# Interface edits in a minibinder against a Brachyspira PepSY-like protein

The target was a putative beta-lactamase-inhibitor-like PepSY-like domain-containing protein from Brachyspira, or possibly one domain of it.

Target sequence: MTNSLNLFIKITPSQLPENIRRFIASNYSKAKIVYIDKVKDQYEIKLSNGTYINFDKNGAWNYISSDDKLSENILPKTIASKIKNIMKKYNNAYVFEISKRIEFYRIRLTNSLEICIKNNGQLIIA

Starting minibinder sequence: MLEFVVTDEDGEKVFAVEAPSFDAARPRLREQLIEHGPDRRFRLYDPRVGEWFFIRLDPLLPA

The two are predicted to dock like this:
């Protein structure tokens, strides 16, 4: 390997791709960036409100977690609507972690339930 | 009373909890999930919703 750089590199907010900066400004306007680590081609960002976000090299998020409620609005409309309908059946539960996989989203709720849902809105279960 | 059945990833029954709702079942579900593997993922049937979900405890506490 011609490059043996550290697995993660600290960078400043101004060094983030523009679309990542816009995503944070649009969805987390009240939070400040606590740190940014560039790990290979990924950007790992911690926010002051306890939110952690991973972005790929193209600036697309693939993982978000938070100490507080995550908004379903960051999901595609079909997925968000399905999750909202399921959540109506469970009082006092909210989404705290979302992973975007190749063919589906994995969504974890504070009541220990995990929803895996395809891009077309179909639940994945055995 | 409803029966919340929990299976492993292969569909083999591991335990069940009787409760009037999922929220009421949660304390006992948590105890059972810890006993059977706090870092394992299981499947849970919620008879009121009529759906199977994955279920697992929150991520393990930091070291």
């Amino acid at each position: 390997m011609t490059n043996s750089l550290n697995l993660f590199i600290k960078i400043t907010p101004s060094q983030l791709p523009e679309n990542i900066r816009r995503f944070i400004a649009s969805n987390y306007s009240k939070a400040k960036i606590v740190y940014i680590d560039k790990v290979k081609d990924q950007y790992e960002i911690k926010l002051s409100n306890g939110t952690y976000i991973n972005f790929d090299k193209n600036g697309a998020w693939n993982y978000i977690s938070s100490d507080d409620k995550l908004s379903e609005n960051i999901l595609p409309k079909t997925i968000a609507s399905k999750i909202k309908n399921i959540m109506k059946k469970y009082n006092n539960a909210y989404v705290f972690e979302i992973s975007k996989r190749i063919e589906f989203y994995r969504i974890r709720l504070t009541n220990s339930l995990e929803i895996c849902i395809k891009n077309n809105g179909q639940l994945i279960i055995a | 009373m409803l029966e919340f059945v929990v299976t492993d990833e292969d569909g083999e029954k591991v335990f069940a909890v009787e409760a009037p709702s999922f929220d009421a079942a949660r304390p006992r579900l948590r105890e059972q999930l810890i006993e059977h593997g706090p870092d394992r993922r299981f499947r849970l049937y919620d008879p009121r919703v009529g759906e199977w979900f994955f279920i697992r405890l929150d991520p393990l506490l930091p070291a």

All structures and effects on binding described here were predicted by computation, and none was measured.

## The binder's third and fourth strands

The first mutant carried Asp46→Arg in the binder's third strand, where the aspartate lay against target Tyr90 and formed a hydrogen bond with it. It ranked far lower than the starting design. No reliable complex was predicted, so there were no new contacts to examine. A short, negative hydrogen-bond acceptor had become a long, positive donor, which probably could not keep the same arrangement with the tyrosine.

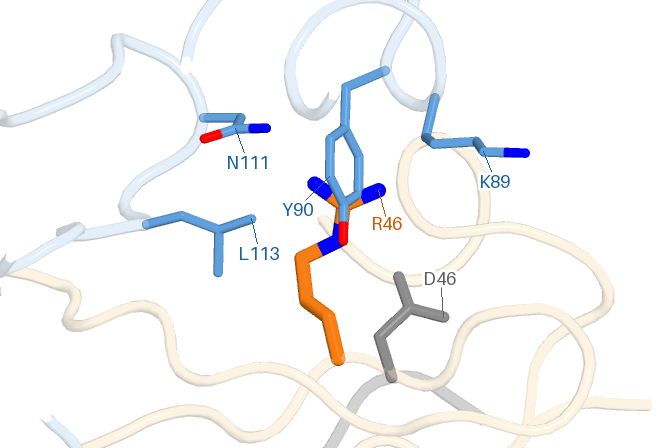
Asp46→Arg is shown near target Lys89, Tyr90 and Asn111, with the old side chain in gray, the new one in orange and target residues in blue. Here and below, any dashes link polar atoms that lie close in one sampled model; the text counts only contacts that most of the models share.

Phe53→Tyr added a hydroxyl to a fourth-strand ring that rested on target Ile86, Leu113 and Ile115. This mutant came out far behind the starting design in the prediction, and its position on the target was uncertain. Those aliphatic side chains offer a hydroxyl no hydrogen-bond partner, so the likely cost was burying a polar group, perhaps with some crowding.

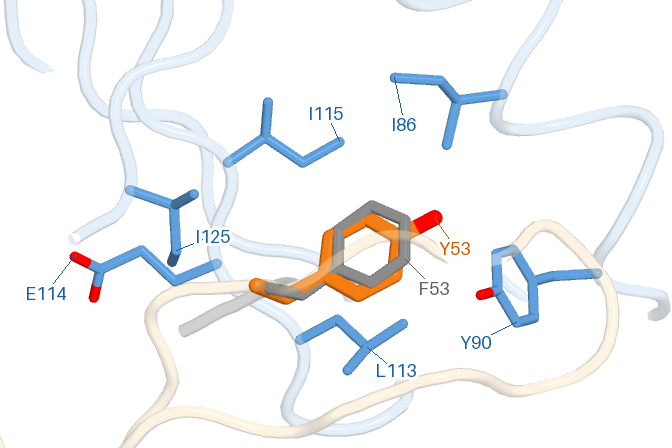
Phe53→Tyr is shown among target Ile86, Tyr90, Leu113 and Ile115.

The next mutant combined Arg43→Trp in the third strand with Asp58→Tyr in the loop after the fourth. Arg43 had only grazed target Ile125 and Ala126, and Asp58 had similarly faint contact with target Phe96, Arg108 and Leu109. The pair underperformed the starting design by a wide margin in silico and gave no dependable binding mode. Large aromatic rings may have fitted poorly at these margins, but the old contacts did not explain so large a loss.

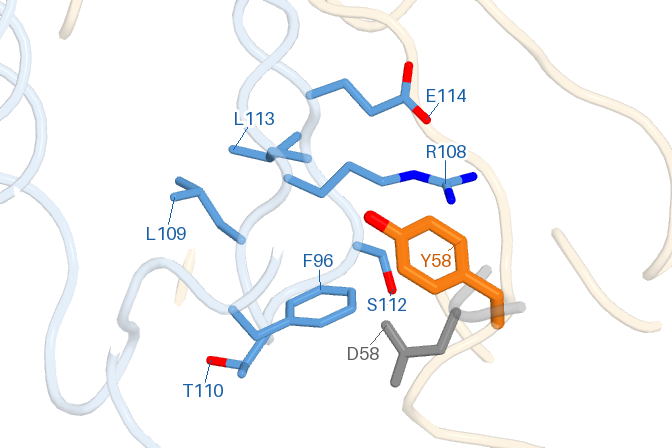
Asp58→Tyr is shown beside target Phe96, Arg108 and Leu109.

Ile55→Ser changed a fourth-strand residue that sat against target Ser112 and Leu113. Relative to the starting design, the mutant ranked far lower. It could not be placed on the target with confidence. Serine is small and polar, and it presumably left bare the part of Leu113 that the branched hydrocarbon of isoleucine had covered.

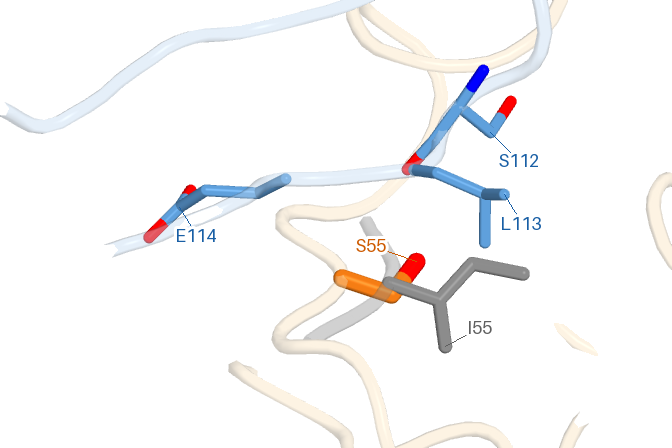
Ile55→Ser is shown opposite target Ser112, Leu113 and Glu114.

Phe54→Lys was tested with Asp58→Gln at the lightly engaged loop position. Binder Phe54 shared a backbone hydrogen bond with target Glu114 and lay against Glu114, Cys116 and Ile125. The prediction put this mutant far behind the starting design, without a trustworthy complex. A new positive charge in the vicinity of target Arg106 may have been unfavorable, although the effects of the two edits could not be separated.

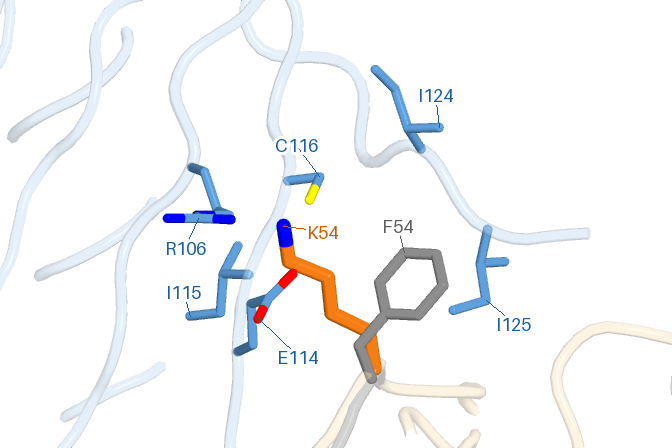
Phe54→Lys is shown with target Arg106, Glu114, Cys116 and Ile125.

Another mutant joined Phe53→Ile, at the hydrophobic patch around target Ile86, with Arg56→His. Binder Arg56, just past the fourth strand, made a backbone hydrogen bond to target Ser112 and touched target Arg108, close to the like charges of both Arg108 and Arg106. The mutant greatly underperformed the starting design in silico, and its binding geometry was unresolved. Histidine should have eased the repulsion, so the loss of the ring at 53 was a plausible cause, though not an isolated one.

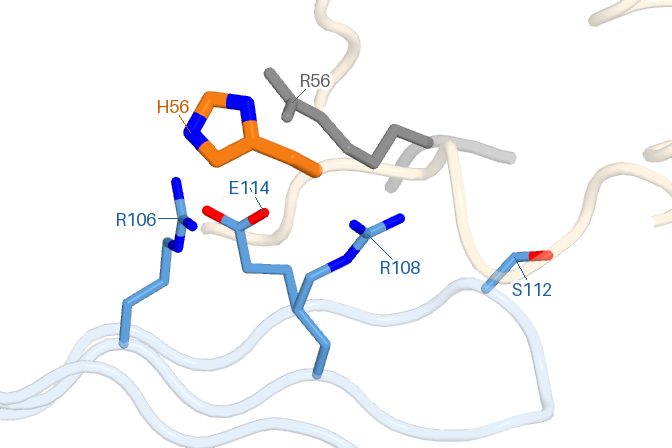
Arg56→His is shown near target Arg106, Arg108, Ser112 and Glu114.

## The Glu114 surface and the binder's first helix

Arg41→Trp replaced a binder loop residue that formed a salt bridge with target Glu114, while Asp58→Ser changed one that scarcely reached the target. Together they ranked far lower than the starting design, and no credible placement emerged. Tryptophan cannot supply the positive half of an ion pair, which may account for the result, but its bulk or the serine could also have contributed.

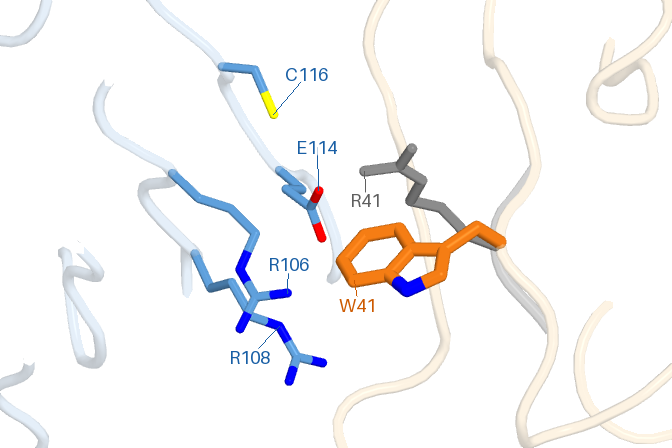
Arg41→Trp is shown with target Arg106, Arg108, Glu114 and Cys116.

In the binder's first helix, Arg26→Phe altered a residue that leaned on target Asn111. The mutant outperformed the starting design in silico and became the best design so far. Phe26 kept the contact with Asn111 and extended it to target Ser112, while binder Arg56 no longer held its charge close to target Arg108. The flat ring probably covered this stretch better than a flexible, charged chain, and reduced repulsion may have helped. Phe26 was carried forward.

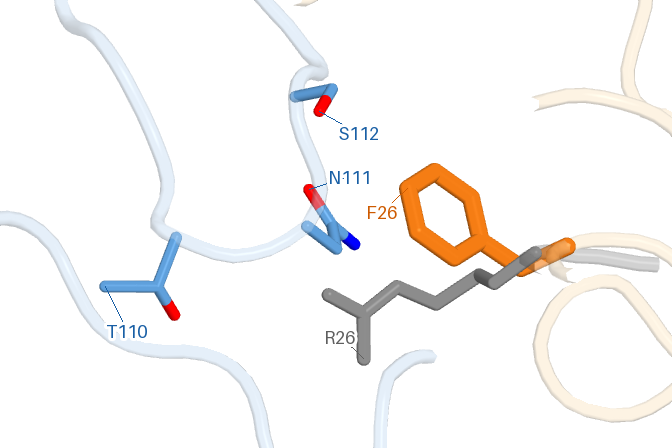
Arg26→Phe is shown beside target Thr110, Asn111 and Ser112.

On that background, Phe54→Trp enlarged the ring lying on target Glu114, Cys116 and Ile125, and Asp58→His changed a residue that now only brushed target Arg108. This mutant ranked lower than the best design so far. Trp54 kept the backbone bond, exchanged Cys116 for target Ala126 and hydrogen-bonded to that residue's backbone. His58 reached target Phe96, and binder Asp23 engaged target Tyr90 and Asn91. However, the salt bridge to Glu114 passed from binder Arg41 to Arg56, and binder Arg43 lost contact with Ala126. These rearrangements may have cost more than the added contacts returned.

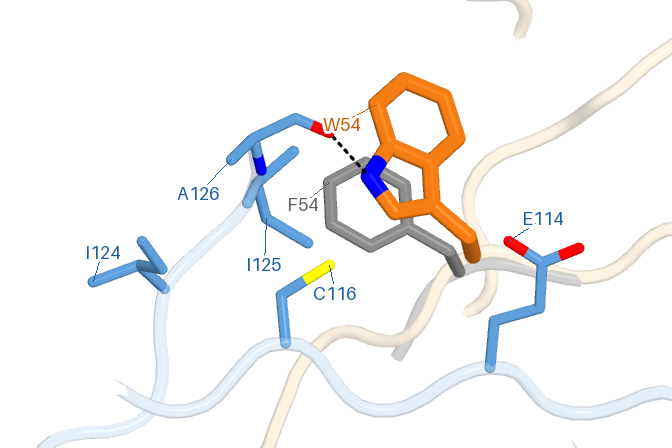
Phe54→Trp is shown with target Glu114, Cys116, Ile125 and Ala126.

Phe22→Ser and Phe53→Val were made together. In the best design so far, Phe22 of the first helix lay on target Tyr90, Asn111 and Leu113, and Phe53 on target Ile86 and Ile115. The mutant came out far behind in the prediction. Ser22 retained only Tyr90, Val53 touched only Leu113, and binder Phe26 left target Ser112 for Tyr90 and Leu113. That shift apparently could not replace the nonpolar surface of the missing rings.

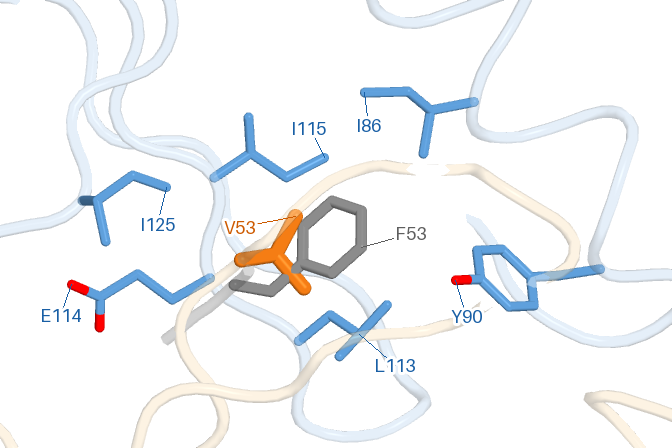
Phe53→Val is shown among target Ile86, Tyr90, Leu113 and Ile115.

Asp23→Ser and Asp58→Tyr changed two peripheral binder residues, the first skimming target Asn91 and Asn92 and the second target Arg108. In silico, the pair heavily underperformed the best design so far and yielded no reliable complex. Such slight contacts did not explain the outcome, although removing two negative charges near a site bearing lysine and arginines may have mattered.

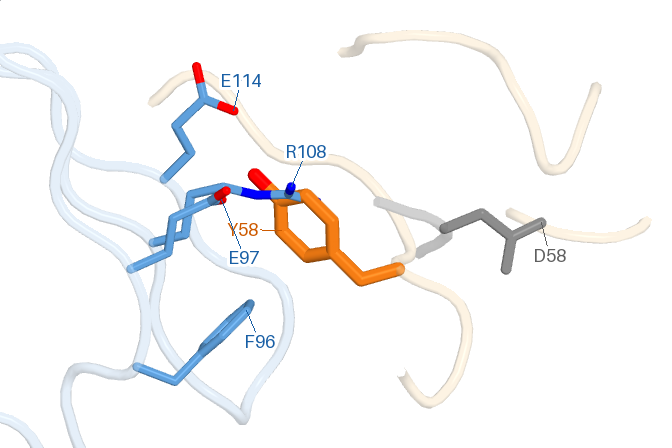
Asp58→Tyr is shown near target Phe96, Glu97 and Arg108.

Phe22→Arg, facing target Tyr90, Asn111 and Leu113, was then paired with Phe53→Ala, facing target Ile86 and Ile115. The mutant ranked far lower than the best design so far, and its orientation on the target was uncertain. Arginine probably brought a charge onto a largely nonpolar surface while alanine left a gap nearby, and either change might have been enough.

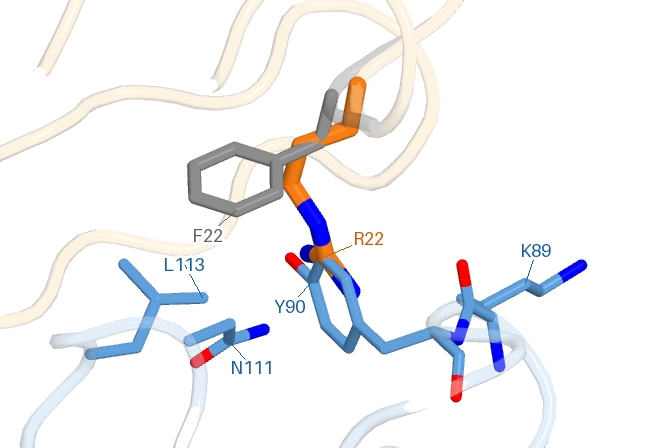
Phe22→Arg is shown beside target Lys89, Tyr90, Asn111 and Leu113.

## The fourth strand and the surrounding loops

Phe53→Arg replaced the ring on target Ile86 and Ile115, and the accompanying Asp58→Phe put a ring at the position just within reach of target Arg108. The prediction left this mutant far behind the best design so far, with no well-defined binding mode. Burying a charged guanidinium group among isoleucines is costly and was the likelier cause, though Phe58 was not tested alone.

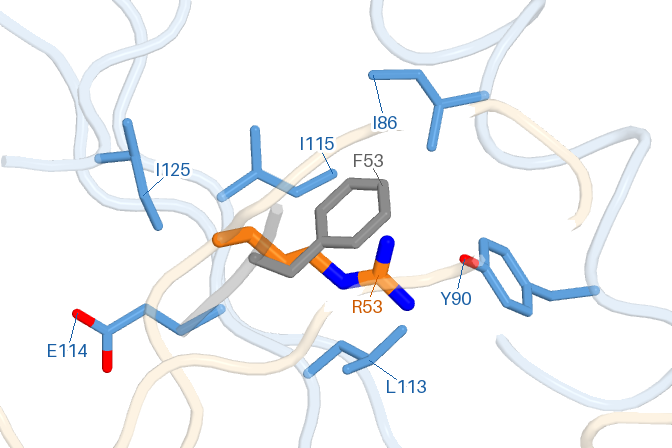
Phe53→Arg is shown among target Ile86, Leu113 and Ile115.

Arg41→Lys exchanged one positive side chain for another where the binder paired with target Glu114, near the like charge of target Arg106. The mutant underperformed the best design so far in silico. Lys41 kept the salt bridge and was no longer close to Arg106, and binder Phe54 gained contact with target Ala126, so the contacts gave no clear reason for the decline. Arginine's broad, planar group may have offered the glutamate better hydrogen-bond geometry.

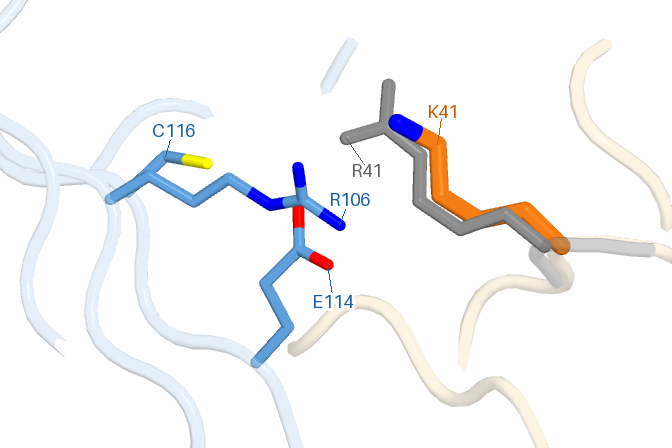
Arg41→Lys is shown with target Arg106, Glu114 and Cys116.

Arg48→Asp reversed the charge of a binder loop residue that hardly met target Lys89, and Phe54→Ala shortened the side chain lying on target Glu114, Cys116 and Ile125. This mutant came out ahead of the best design so far in the prediction, and both edits were carried forward with Phe26. Asp48 now rested against Lys89. Ala54 kept its backbone bond and packing with Glu114 but gave up the ring's other contacts, and binder Arg41 gained a hydrogen bond to the backbone of target Ala126. Turning repulsion into attraction at Lys89 was a plausible benefit, although neither edit could be credited alone. The ring at 54 was evidently dispensable in this combination.

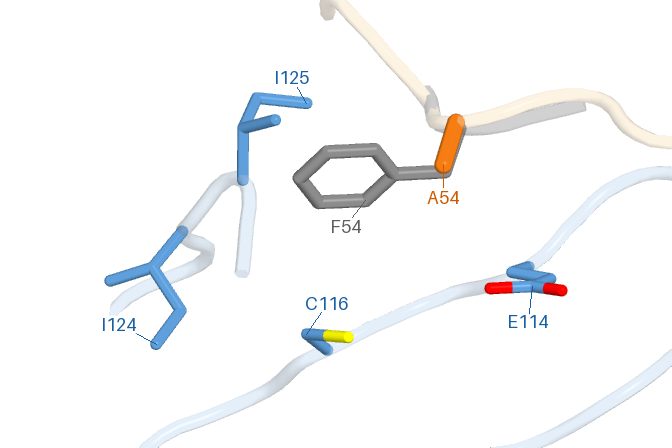
Phe54→Ala is shown opposite target Glu114, Cys116, Ile124 and Ile125.

In the updated design, Phe53→Lys was the only edit, made where the ring still met target Ile86 and Ile115. The mutant ranked far lower than the best design so far and had no dependable placement. Lysine has a hydrocarbon stem, but it lacks the ring's breadth, and its charged tip would probably have had to shed water without finding a partner.

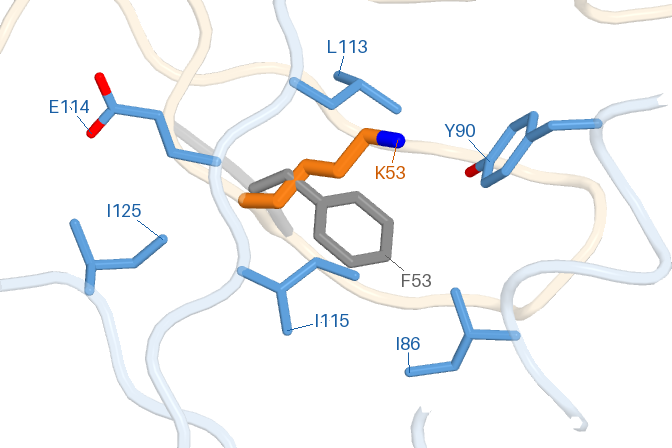
Phe53→Lys is shown among target Ile86, Tyr90, Leu113 and Ile115.

Phe53→Arg, at the same pair of target isoleucines, was next combined with Ala54→His, at the residue whose backbone bonded to target Glu114. By a large margin, the mutant underperformed the best design so far in silico. No convincing complex was obtained. The result was consistent with charge being poorly tolerated at 53, and it therefore revealed little about histidine at 54.

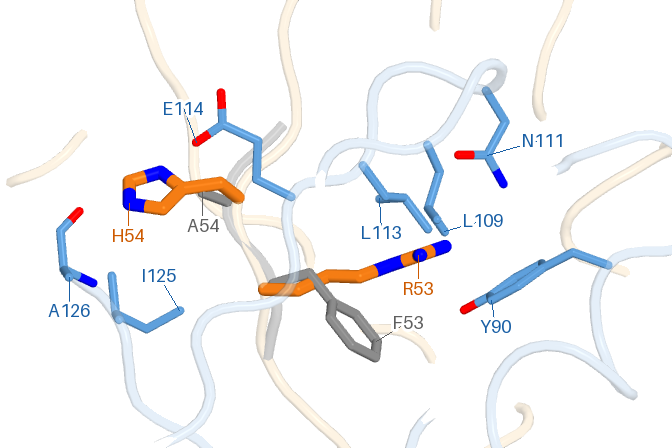
Phe53→Arg and Ala54→His are shown with target Tyr90, Leu113, Glu114 and Ile125.

Arg43→Gln and Arg56→Leu removed two positive charges from the binder. In the best design so far, Arg43 lay against target Ile125, and Arg56 made its backbone hydrogen bond with target Ser112. The mutant ranked higher, and both edits were kept. Gln43 preserved the Ile125 contact, while Leu56 held the backbone bond and also settled against target Arg108 and Glu114. Leucine could probably cover the aliphatic parts of those side chains without repelling the arginine, though its contribution was not separated from that of Gln43.

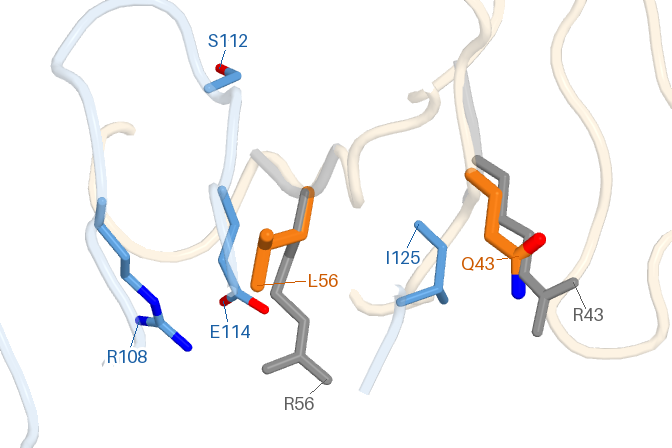
Arg56→Leu and Arg43→Gln are shown with target Arg108, Ser112, Glu114 and Ile125.

## The interface as a whole

The best design overall carried Arg26→Phe, Arg43→Gln, Arg48→Asp, Phe54→Ala and Arg56→Leu. It ranked far higher than the starting design, and its interface was predicted with confidence. In that model, binder Asp48 formed a salt bridge with target Lys89, and binder Asp23 touched target Tyr90 and hydrogen-bonded to the backbone of target Asn91.

Final minibinder sequence: MLEFVVTDEDGEKVFAVEAPSFDAAFPRLREQLIEHGPDRRFQLYDPDVGEWFAILLDPLLPA

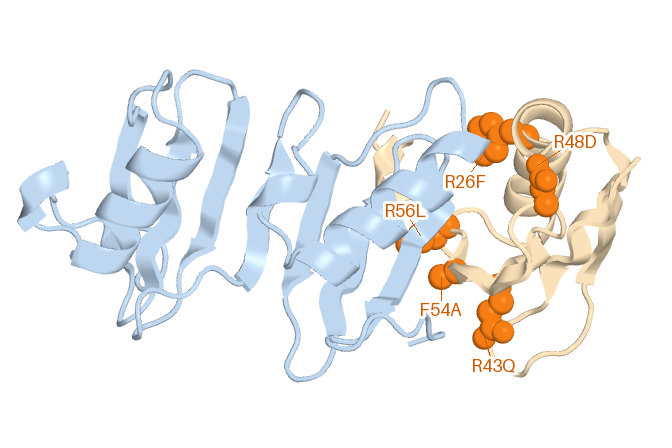
The whole final complex is shown with the target in pale blue, the binder in pale orange and the side chains that differ from the start as orange spheres.

The predictions favored a binder strand that paired with target Glu114 and Ser112 through the backbone of positions 54 and 56, supported by hydrophobic side chains. Binder Phe53 covered target Ile86 and Ile115, Ile55 covered target Ser112 and Leu113, and the helix rings Phe22 and Phe26 extended the packing over target Tyr90 and Asn111. Around this core, the preferred polar residues were Asp46 for target Tyr90, arginine rather than lysine at 41 for target Glu114, and an acid at 48 for target Lys89. The support for that acid, like that for a small residue at 54 and uncharged residues at 43 and 56, came only from paired edits.

The clearest change to avoid was replacing Phe53, since even tyrosine ranked far lower. The predictions also disfavored a small polar residue at 55 and arginine at 46. Every mutant that lost Phe22 or Asp58 came out behind as well, but each carried a second edit, so the case for keeping those two residues was less direct.